The patch this antibody fragment covered on a WYL domain-containing protein from Brochothrix was mostly loop, rich in lysine and arginine, and bordered by strands and a little helix. The structures and binding effects that follow may be plausible, but all were computed and none measured.

Target sequence: VDQFNQVDSLVEQKQQHAHFKQLLAAINTEQPVKIEYQRRPNIPSKKALFLPVKLEYSQKNNLFRLRAWRLLRNSRFEVTLNLNRMLTVNPVKPTRKYLELPITARRRQAQMTCILVDKRKALERSMLHFADYNKSTQRLDDTRYQLTIHYYLGDETELLIRLLSFGPFITVTSPTEFVAKIKERVDAQAQLLDNF

Starting antibody: VH: EVKLVESGGGLVAPGGSLKLSCAASGFTFSSHWMSWVRQTPEKRLEWVAYINRNGSYKYYPDTVKGRFTISRDNAKNTLYLQMSSLKSEDTAIYYCIRDGLSNDYWGQGTTLTVSS VL: DVLMTQTPLSLPVSLGDQASISCRSSQTLDDEYDLGEFEWYLQKPGQSPKLLIYRISNRASGVPDRFSGSGSGTDFTLKISRVEAEDLGVYYCFQFTQKGNTFGGGTKLEIK

Folding the sequences together gives this model.
Amino acid sequence: VDQFNQVDSLVEQKQQHAHFKQLLAAINTEQPVKIEYQRRPNIPSKKALFLPVKLEYSQKNNLFRLRAWRLLRNSRFEVTLNLNRMLTVNPVKPTRKYLELPITARRRQAQMTCILVDKRKALERSMLHFADYNKSTQRLDDTRYQLTIHYYLGDETELLIRLLSFGPFITVTSPTEFVAKIKERVDAQAQLLDNF
Amino acid sequence: EVKLVESGGGLVAPGGSLKLSCAASGFTFSSHWMSWVRQTPEKRLEWVAYINRNGSYKYYPDTVKGRFTISRDNAKNTLYLQMSSLKSEDTAIYYCIRDGLSNDYWGQGTTLTVSS
Amino acid sequence: DVLMTQTPLSLPVSLGDQASISCRSSQTLDDEYDLGEFEWYLQKPGQSPKLLIYRISNRASGVPDRFSGSGSGTDFTLKISRVEAEDLGVYYCFQFTQKGNTFGGGTKLEIK
């Protein structure tokens, strides 16, 4: 490591130590903080308001992270921030009600169920196709499985599209609102096909 | 049933000191932020202090900062307000408040009179 | 500190009337980095104040839907669609921001 990089690293270590102390104090006092955060080197930094929850050390990345709530005017959602990307940390006067903000609607979780017909290894293909979701399966009989998928509401449209890609080998069974959304898309396509 | 009972009010000369207490019951005291609000004889309301759940953060407006201290004893389910260097403008009914987003609870109040 | 000015100071009504109470702050309360509160309280005769509306427009627990709050910036309004006898008392607006914690001076809702 060249001498210039070592000097920069020492300055960064002092800054991170100061931020670590400020964040630890804010966690202990339940105090929100304004953090100027640089997500990527080529994107301008942004200031935002966070409620710190926990400081964690990532052994994999050899760095400290902050688990926090990003606070919006009427909602909140979970984030994890790298301390080495924080430019400024300024604790602010709390309002007494920020702890009760609801989770942002797009970050709320839901689940749906479907029946998968396992022909030509469709079960194996579905595990790959839905690999980025929390899911579980239950065998119903020789060829059928019940698949339960957990998702964030903000990702619902993507999930709908992926389910439709299986054609008749997947039948969505619950919840009723999700079934209705699948049916709407299928009915719209069927209507178009009927015109030809 | 939520219950907040303030006590310790009375008549005090200017420059004097007094400690108010608020006994809490009917809820998990240590899970709530608590506050003191006062109401003057002219019916004006003023939020004079608040404290977080473990007592590690306390807030005061400039009108009372340095003279008033809010504290809590979660083992005794009790909120306190220590007041010193009292002035005639501190004359008020002092309410103990359990804070909440969609519901709060105010006690019945205890009266402080600062008069020579 | 932020000064909160309520109008009117007294609002005589008949039961069943619609009522409207205004609150104006001396500084804007809009700030994306200050998660402040704007609230309405009702103090009925002989009682301590009770939370009525929080975060400008949300009704507190047990508050009937005839109460509604609105506003932004410096101007805030509480409306009662049909006044009932239990609604009589003094209404206070309140702000809780990094600029301070202040109540309005109160508006007395009373029978004509």
């Amino acid at each position: 490591v060249d001498q210039f990089n070592q000097v920069d690293s020492l300055v960064e270590q002092k800054q991170q130590h100061a931020h670590f102390k400020q964040l630890l104090a804010a966690i202990n006092t339940e105090q929100p903080v304004k953090i100027e955060y640089q997500r990527r080197p080529n994107i301008p930094s942004k200031k935002a308001l966070f409620l710190p929850v926990k400081l964690e050390y990532s052994q994999k990345n050899n760095l400290f992270r902050l688990r926090a709530w990003r606070l919006l005017r009427n909602s909140r959602f979970e984030v994890t921030l790298n301390l080495n990307r924080m430019l400024t940390v300024n604790p602010v006067k709390p309002t007494r009600k920020y702890l009760e903000l609801p989770i942002t609607a797009r970050r709320r979780q839901a689940q749906m169920t479907c029946i998968l017909v396992d022909k030509r290894k469709a079960l194996e293909r579905s595990m790959l196709h839905f690999a980025d979701y929390n899911k579980s399966t239950q065998r119903l009989d020789d060829t059928r499985y019940q698949l339960t998928i957990h998702y964030y509401l903000g990702d619902e449209t993507e999930l709908l599209i992926r389910l439709l890609s299986f054609g008749p080998f997947i039948t969505v069974t619950s919840p009723t609102e999700f079934v209705a959304k699948i049916k709407e898309r299928v009915d719209a396509q069927a209507q178009l096909l009927d015109n030809f | 049933e939520v219950k907040l009972v303030e006590s310790g009010g009375g008549l005090v000369a200017p420059g004097g000191s007094l400690k108010l207490s608020c006994a809490a019951s009917g809820f998990t005291f240590s899970s709530h932020w608590m506050s003191w609000v006062r109401q003057t004889p002219e019916k004006r309301l003023e939020w004079v202090a608040y404290i977080n759940r473990n007592g590690s953060y306390k807030y005061y407006p400039d009108t009372v900062k340095g003279r008033f201290t809010i504290s809590r004893d979660n083992a005794k389910n009790t909120l306190y307000l220590q007041m010193s260097s009292l002035k005639s403008e501190d004359t008020a009914i002092y309410y103990c408040i359990r804070d909440g987003l969609s519901n709060d609870y105010w006690g019945q109040g205890t009266t402080l009179t600062v008069s020579s | 500190d932020v000064l909160m000015t309520q109008t009117p100071l007294s609002l005589p009504v008949s039961l069943g009337d619609q009522a409207s109470i205004s609150c104006r702050s001396s500084q804007t309360l809009d700030d994306e980095y200050d998660l402040g509160e704007f609230e309405w309280y009702l103090q009925k005769p002989g009682q301590s104040p009770k939370l009525l509306i929080y975060r400008i427009s949300n009704r507190a627990s047990g508050v009937p839907d005839r109460f509604s709050g609105s506003g932004s910036g410096t101007d805030f309004t509480l409306k009662i669609s049909r006044v009932e006898a239990e609604d009589l008392g003094v209404y206070y607006c309140f702000q809780f921001t990094q600029k301070g914690n202040t109540f309005g001076g109160g508006t007395k809702l009373e029978i004509k």

Numbering runs sequentially along each chain. Antibody residues carry VH (heavy) or VL (light), and all others belong to the target. Initially, VH Trp33 lay against the loop from Pro94 to Leu99, while VH Asp99 and VL Glu39 formed salt bridges to Arg96. A script chose the mutations, and each design was compared with the best so far, the template.

In VL p.Glu32Ile + p.Ser57Asp, the glutamate had only grazed Arg73 and the serine had no steady contact. The design ranked higher and became the template. Neither new residue held the target, although VH Asp104 gained a salt bridge to Lys97 and VL Arg55 a hydrogen bond to the Arg73 backbone. Any benefit was probably indirect.

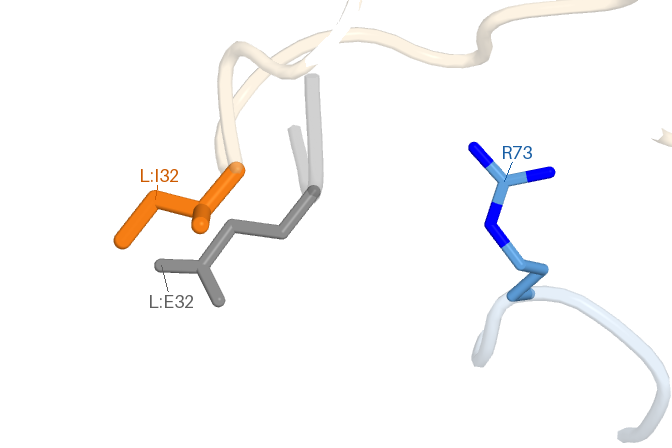
VL p.Glu32Ile near Arg73, with the old side chain gray, the new one orange and target residues blue. Dashes in these pictures mark polar contacts in a single prediction; the text goes by what most predictions agree on, which may be fewer bonds.

VH p.Tyr50Ser + VL p.Tyr33Phe changed one tyrosine that hydrogen-bonded to the Pro94 backbone and another that rested on Lys34. This pair ranked lower. Neither replacement kept a steady contact, and VH Trp47 slipped off Arg96. Serine was presumably too short to reach, though the missing VL hydroxyl may also have mattered.

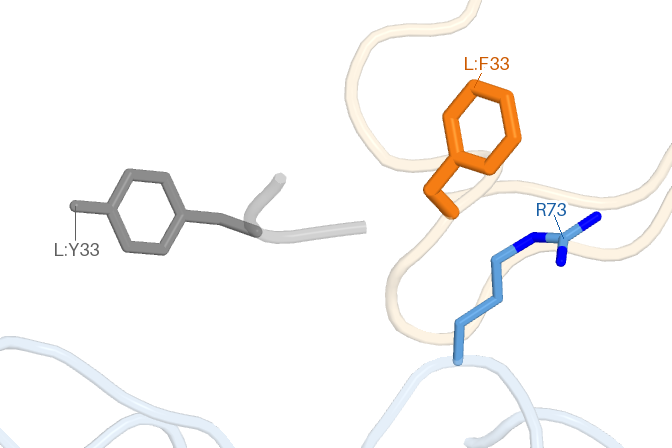
VL p.Tyr33Phe and Arg73, with the old binder laid onto the new pose.

Next came VH p.Met34Val + p.Asp99Ser and VL p.Gly36Ser + p.Phe96Glu. The methionine and glycine had no steady contacts, while the aspartate paired with Arg96 and the phenylalanine leaned on it. The design ranked higher, and all four mutations entered the template. VH Ser99 gave up the salt bridge, but VL Glu96 made its own, hydrogen-bonded to the Arg96 backbone and packed against Thr95. An acid may have been better placed on this side of the arginine, though it was not tested alone.

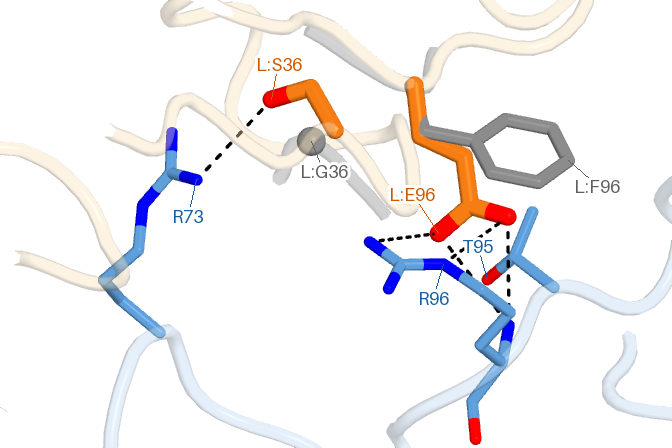
VL p.Gly36Ser + p.Phe96Glu with Arg73, Thr95 and Arg96.

VH p.Tyr57Phe was combined with VL p.Tyr33Asn + p.Leu35Gln + p.Thr97Ile. VH Tyr57 had covered Pro94, VL Tyr33 had lain on Lys34, Lys47 and Ala48, and VL Thr97 had a backbone bond to Lys93. VL Leu35 had nestled among Pro32, Leu49, Val92, Thr95 and Tyr98. The result ranked far lower. The phenylalanine and isoleucine preserved their contacts, but the asparagine only brushed Leu72 and Arg73, and the glutamine retained just Leu49. Putting a polar amide in that largely hydrophobic pocket was a likely cost.

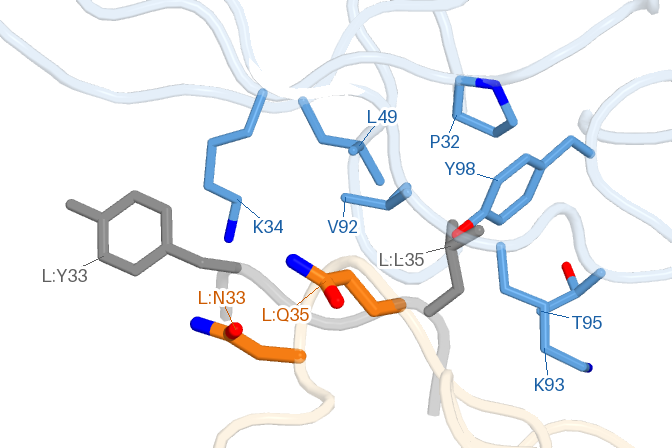
VL p.Tyr33Asn + p.Leu35Gln with Pro32, Lys34, Leu49, Val92, Lys93, Thr95 and Tyr98.

Before VH p.Arg53Gly + p.Gly100Asp, the arginine paired with Glu30 and touched Leu99, and the glycine's backbone bonded to Lys97. The design ranked lower. The backbone bond survived, but the arginine's contacts vanished and the aspartate sat close to Glu100. Lost attraction and added repulsion could both have contributed.

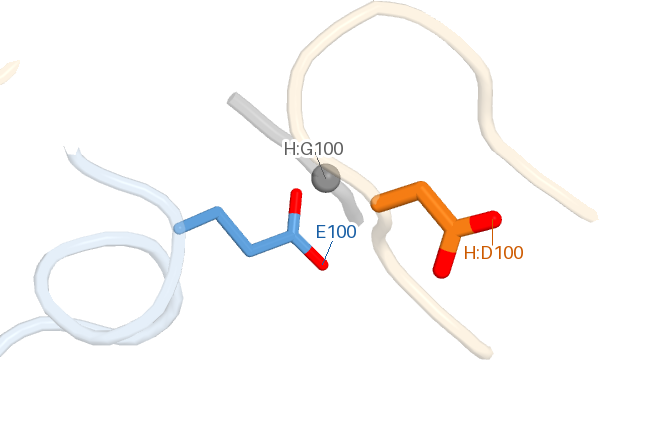
VH p.Gly100Asp beside Glu100.

VH p.Tyr57Trp with VL p.Leu35Phe + p.Ser36Gln + p.Arg55Ser altered the tyrosine on Pro94, the pocket leucine, a serine without steady contacts and the arginine bonded to Arg73. It ranked below the template. The tryptophan added Lys93, the phenylalanine traded Pro32 and Val92 for Leu72, Arg73 and Leu101, and the new serine bonded to Arg73 and Asn74. However, VH Trp33 lost Thr95, Arg96 and Leu99, so the bulkier rings may have disturbed the central fit.

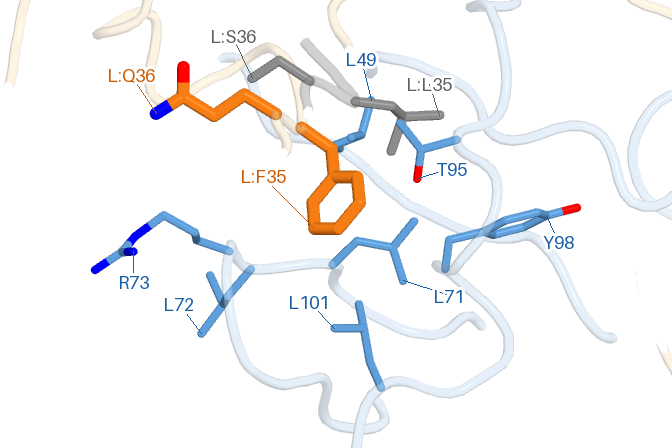
VL p.Leu35Phe + p.Ser36Gln with Leu49, Leu71, Leu72, Arg73, Thr95, Tyr98 and Leu101.

VH p.Gly100Ser + VL p.Asp57Ser replaced the glycine bonded to Lys97 and an aspartate with no steady partner. The ranking was essentially unchanged, and the template stayed. VH Ser100 kept the backbone bond and VL Ser57 made no lasting contact, suggesting that both serines were tolerated here.

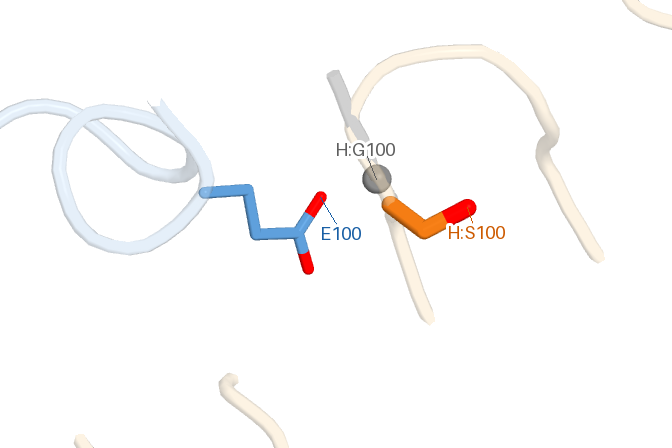
VH p.Gly100Ser beside Glu100.

In VH p.Tyr57Gln with VL p.Ser36Pro + p.Glu37Gln + p.Glu39Asp, the tyrosine had covered Pro94 and the serine had no steady contact. VL Glu37 had packed on Lys97, and VL Glu39 had paired with both Arg96 and Lys97. This design ranked much lower. VH Gln57 turned to Thr29 and Gln31, VL Gln37 barely reached the target, and the shorter VL Asp39 held only Lys97. Weaker charge pairing was a plausible cause, as was proline constraining the loop.

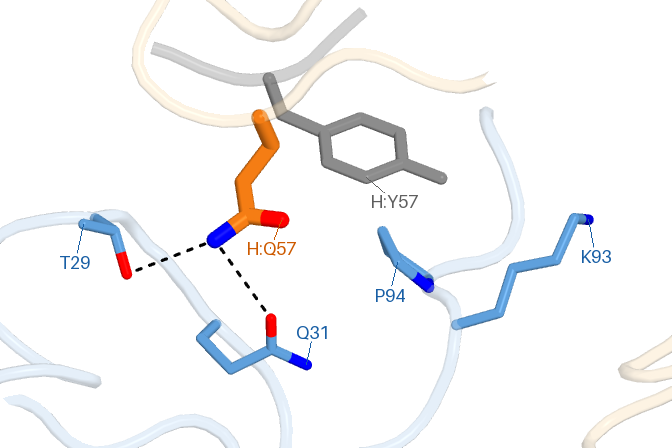
VH p.Tyr57Gln with Thr29, Gln31, Lys93 and Pro94.

VH p.Arg53Leu + p.Tyr57Ile exchanged the partners of Glu30 and Pro94 for aliphatic residues, and ranked lower. Isoleucine still packed on Pro94, but leucine only skimmed Glu30 and Leu99. As with glycine at this position, the missing salt bridge offered a likely explanation.

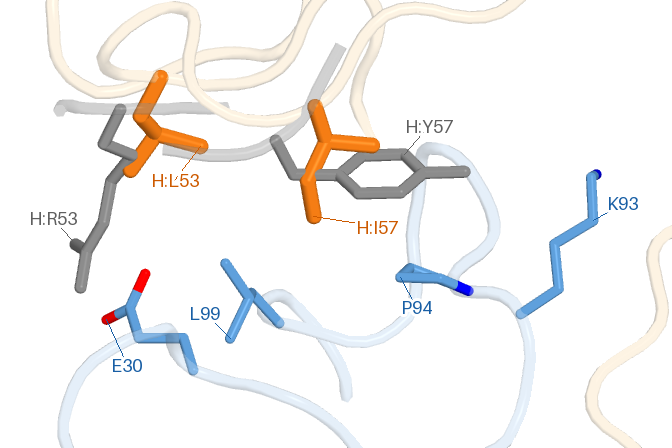
VH p.Arg53Leu + p.Tyr57Ile with Glu30, Lys93, Pro94 and Leu99.

With VH p.Asn54Tyr + p.Tyr59Thr, the asparagine had scarcely touched Asn28, while the tyrosine had rested on Lys93. The design ranked about level with the template, which was retained. The new tyrosine packed on Glu30 and the threonine lost Lys93, so gain and loss may have cancelled.

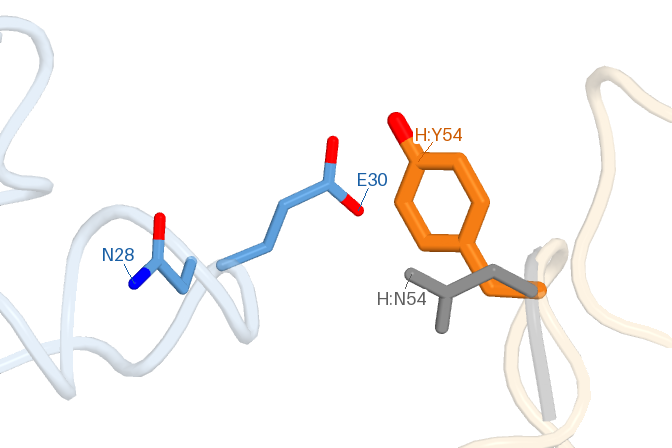
VH p.Asn54Tyr with Asn28 and Glu30.

VH p.Ser35Ala + p.Tyr57Ser + p.Leu101Val came with VL p.Thr97Ile. The serine had grazed Arg96, the tyrosine had covered Pro94, and the threonine's backbone had bonded to Lys93. The leucine had bonded to Lys97 through its backbone and packed against Lys97, Glu100 and the target's Leu101. The design ranked far lower, and its placement on the target was too uncertain to read contacts. Shrinking two packing residues at once may have removed too much support.

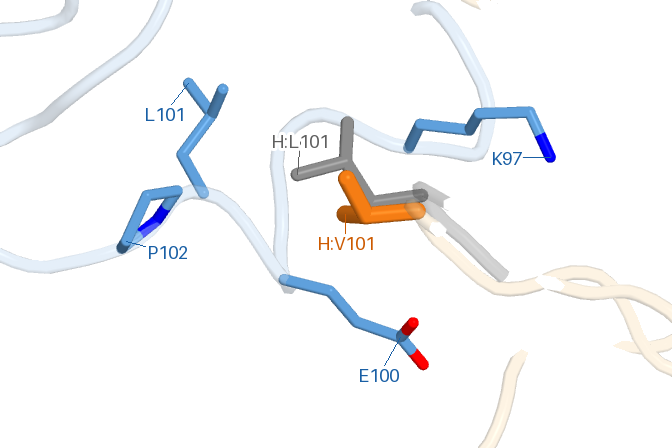
VH p.Leu101Val with the target's Lys97, Glu100, Leu101 and Pro102.

The next design carried VH p.Tyr50Asp + p.Tyr59Phe and VL p.Glu37Pro + p.Tyr54Ala. VH Tyr50 had hydrogen-bonded to Lys93 and Pro94 and packed on Thr95 and Arg96, while VH Tyr59 lay on Lys93. VL Glu37 had touched Lys97, as had VL Tyr54, faintly. It ranked lower. Only the phenylalanine kept its contact, and VH Gly100 and VH Leu101 lost their backbone bonds to Lys97. Adding an acid near this basic loop was apparently not enough to offset the losses.

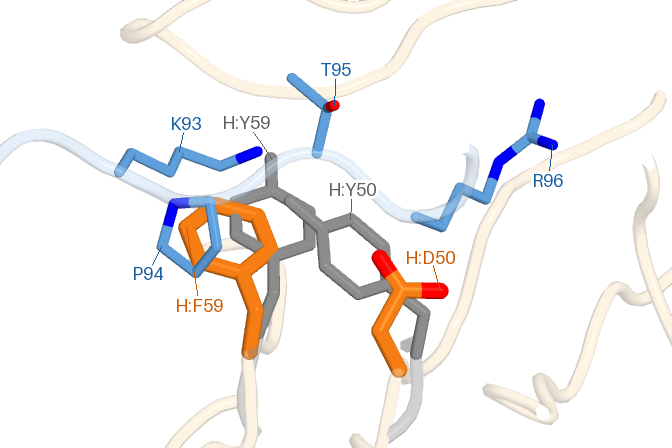
VH p.Tyr50Asp + p.Tyr59Phe with Lys93, Pro94, Thr95 and Arg96.

VH p.Tyr50Pro + p.Tyr57Lys with VL p.Tyr33Phe + p.Phe94Val changed four aromatics. The VH pair had contacted the stretch from Lys93 to Arg96, VL Tyr33 had lain on Lys34, Lys47 and Ala48, and VL Phe94 on Arg96. The ranking was far lower, and no reliable binding arrangement emerged. Losing three rings while adding a lysine near a basic loop may have been responsible.

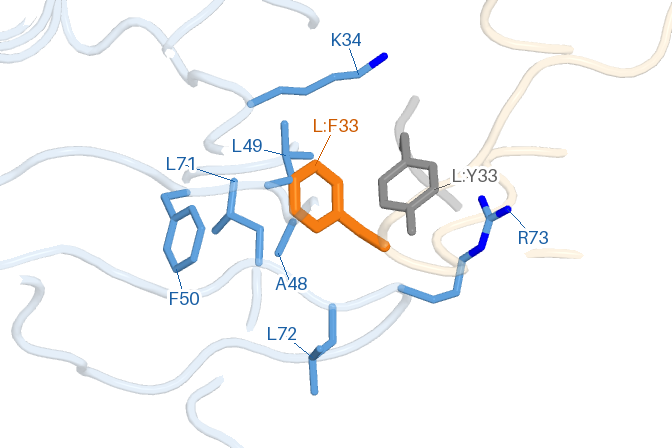
VL p.Tyr33Phe with Lys34, Ala48, Leu49, Phe50 and Leu71 to Arg73, the variant laid onto the earlier design's pose.

In VH p.Tyr59Lys with VL p.Asp31Glu + p.Ser36Pro + p.Thr97His, the tyrosine and threonine had both contacted Lys93, and the other two had no steady partners. This design ranked far below the template and could not be confidently positioned. A lysine facing Lys93 or a proline in the loop might explain it, but there were no contacts to check.

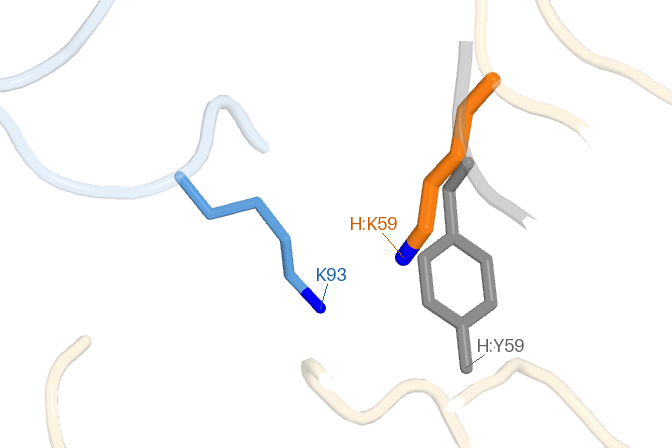
VH p.Tyr59Lys beside Lys93.

VH p.His32Tyr + p.Tyr50His was joined by VL p.Leu29Ile + p.Lys99Gly. The histidine had grazed Glu100, the tyrosine had spanned Lys93 to Arg96, and neither VL residue had a steady contact. The design ranked higher and took over as the template. VH His50 only brushed Arg96 and the other replacements added no contacts, while VH Ser99 gained a hydrogen bond to Arg96 and VH Leu101 one to Glu100. Those bonds had also appeared in lower-ranked designs, so the contacts left the gain unexplained. Removing a lysine may have helped against this basic surface.

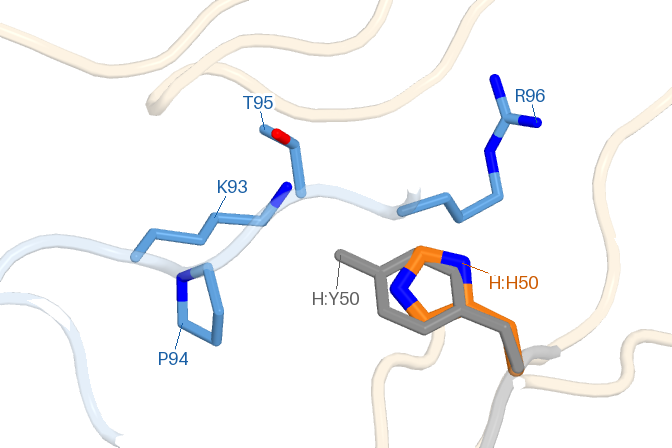
VH p.Tyr50His with Lys93, Pro94, Thr95 and Arg96.

VL p.Asp31Gly + p.Ser36Gly + p.Gly99Lys + p.Gly100Ser involved residues with little direct contact: the serine grazed Thr95 and VL Gly100 grazed Lys93. It ranked lower. No replacement held the target, VL Tyr33 lost its backbone bond to Lys34, and VL Glu37 let go of Thr95. The added glycines may have loosened that antibody loop.

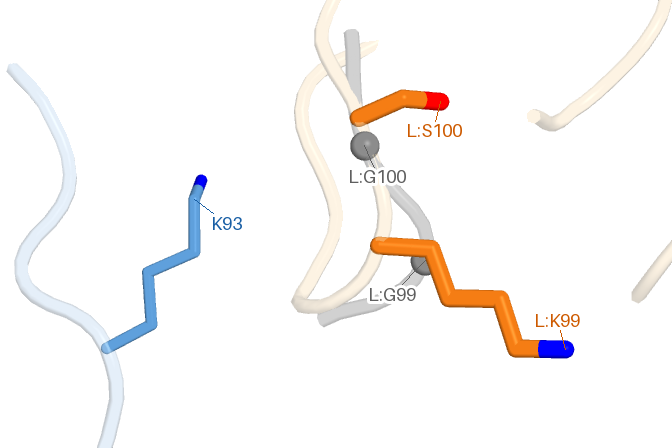
VL p.Gly99Lys + p.Gly100Ser near Lys93.

VH p.Gly100Ser + VL p.Ser36Gly replaced the glycine bonded to Lys97 and the serine beside Thr95. The pair ranked lower. The Lys97 bond persisted, but VL Tyr33 and VL Glu37 suffered the same losses as in the preceding design. Since VH Ser100 had seemed tolerated earlier, this pointed to VL Ser36 supporting its loop.

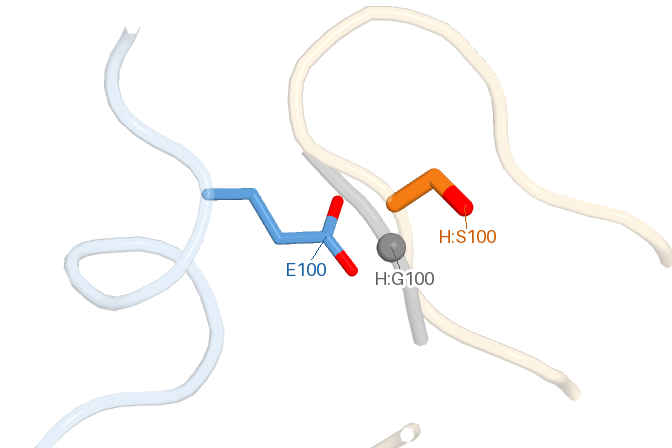
VH p.Gly100Ser next to Glu100.

The best design overall was therefore the template that introduced VH His50. It ranked far higher than the start and had a confidently predicted interface, in which VL Asp57 now paired with Arg73. It carried VH p.His32Tyr + p.Met34Val + p.Tyr50His + p.Asp99Ser and VL p.Leu29Ile + p.Glu32Ile + p.Gly36Ser + p.Ser57Asp + p.Phe96Glu + p.Lys99Gly.

Final antibody: VH: EVKLVESGGGLVAPGGSLKLSCAASGFTFSSYWVSWVRQTPEKRLEWVAHINRNGSYKYYPDTVKGRFTISRDNAKNTLYLQMSSLKSEDTAIYYCIRSGLSNDYWGQGTTLTVSS VL: DVLMTQTPLSLPVSLGDQASISCRSSQTIDDIYDLSEFEWYLQKPGQSPKLLIYRIDNRASGVPDRFSGSGSGTDFTLKISRVEAEDLGVYYCFQETQGGNTFGGGTKLEIK

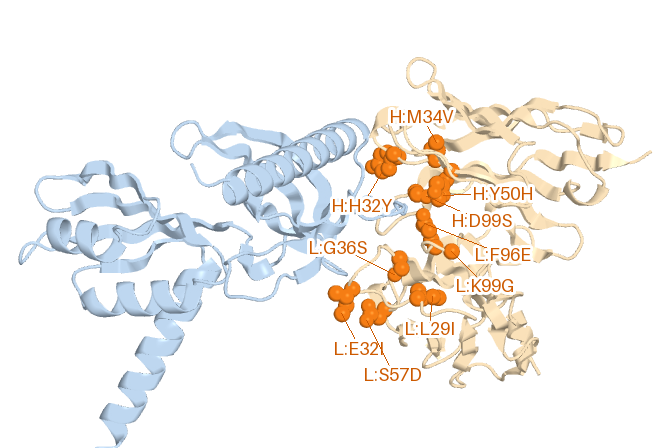
The whole final complex, with the target pale blue, the binder pale orange and side chains that differ from the start as orange spheres.

For this target, the predictions favored a binder that gripped the loop from Lys93 to Leu101. Acids at VL 39, VL 96 and VH 104 met Arg96 and Lys97, while an arginine at VH 53 answered Glu30. Tryptophan at VH 33, tyrosine at VH 57 and leucine at VH 101 supplied packing, with backbone bonds to Lys97 from VH 100 and VH 101. On the other flank, the preferred residues were tyrosine at VL 33, leucine in the pocket at VL 35 and serine at VL 36.

Because mutations always came in groups, the warnings remain inferences. The predictions disfavored a polar or bulkier residue at VL 35, a shorter acid at VL 39, glycine or proline at VL 36, and losing the ring at VH 50. They also argued against placing like charges together, whether an acid beside Glu100 or a lysine near Lys93.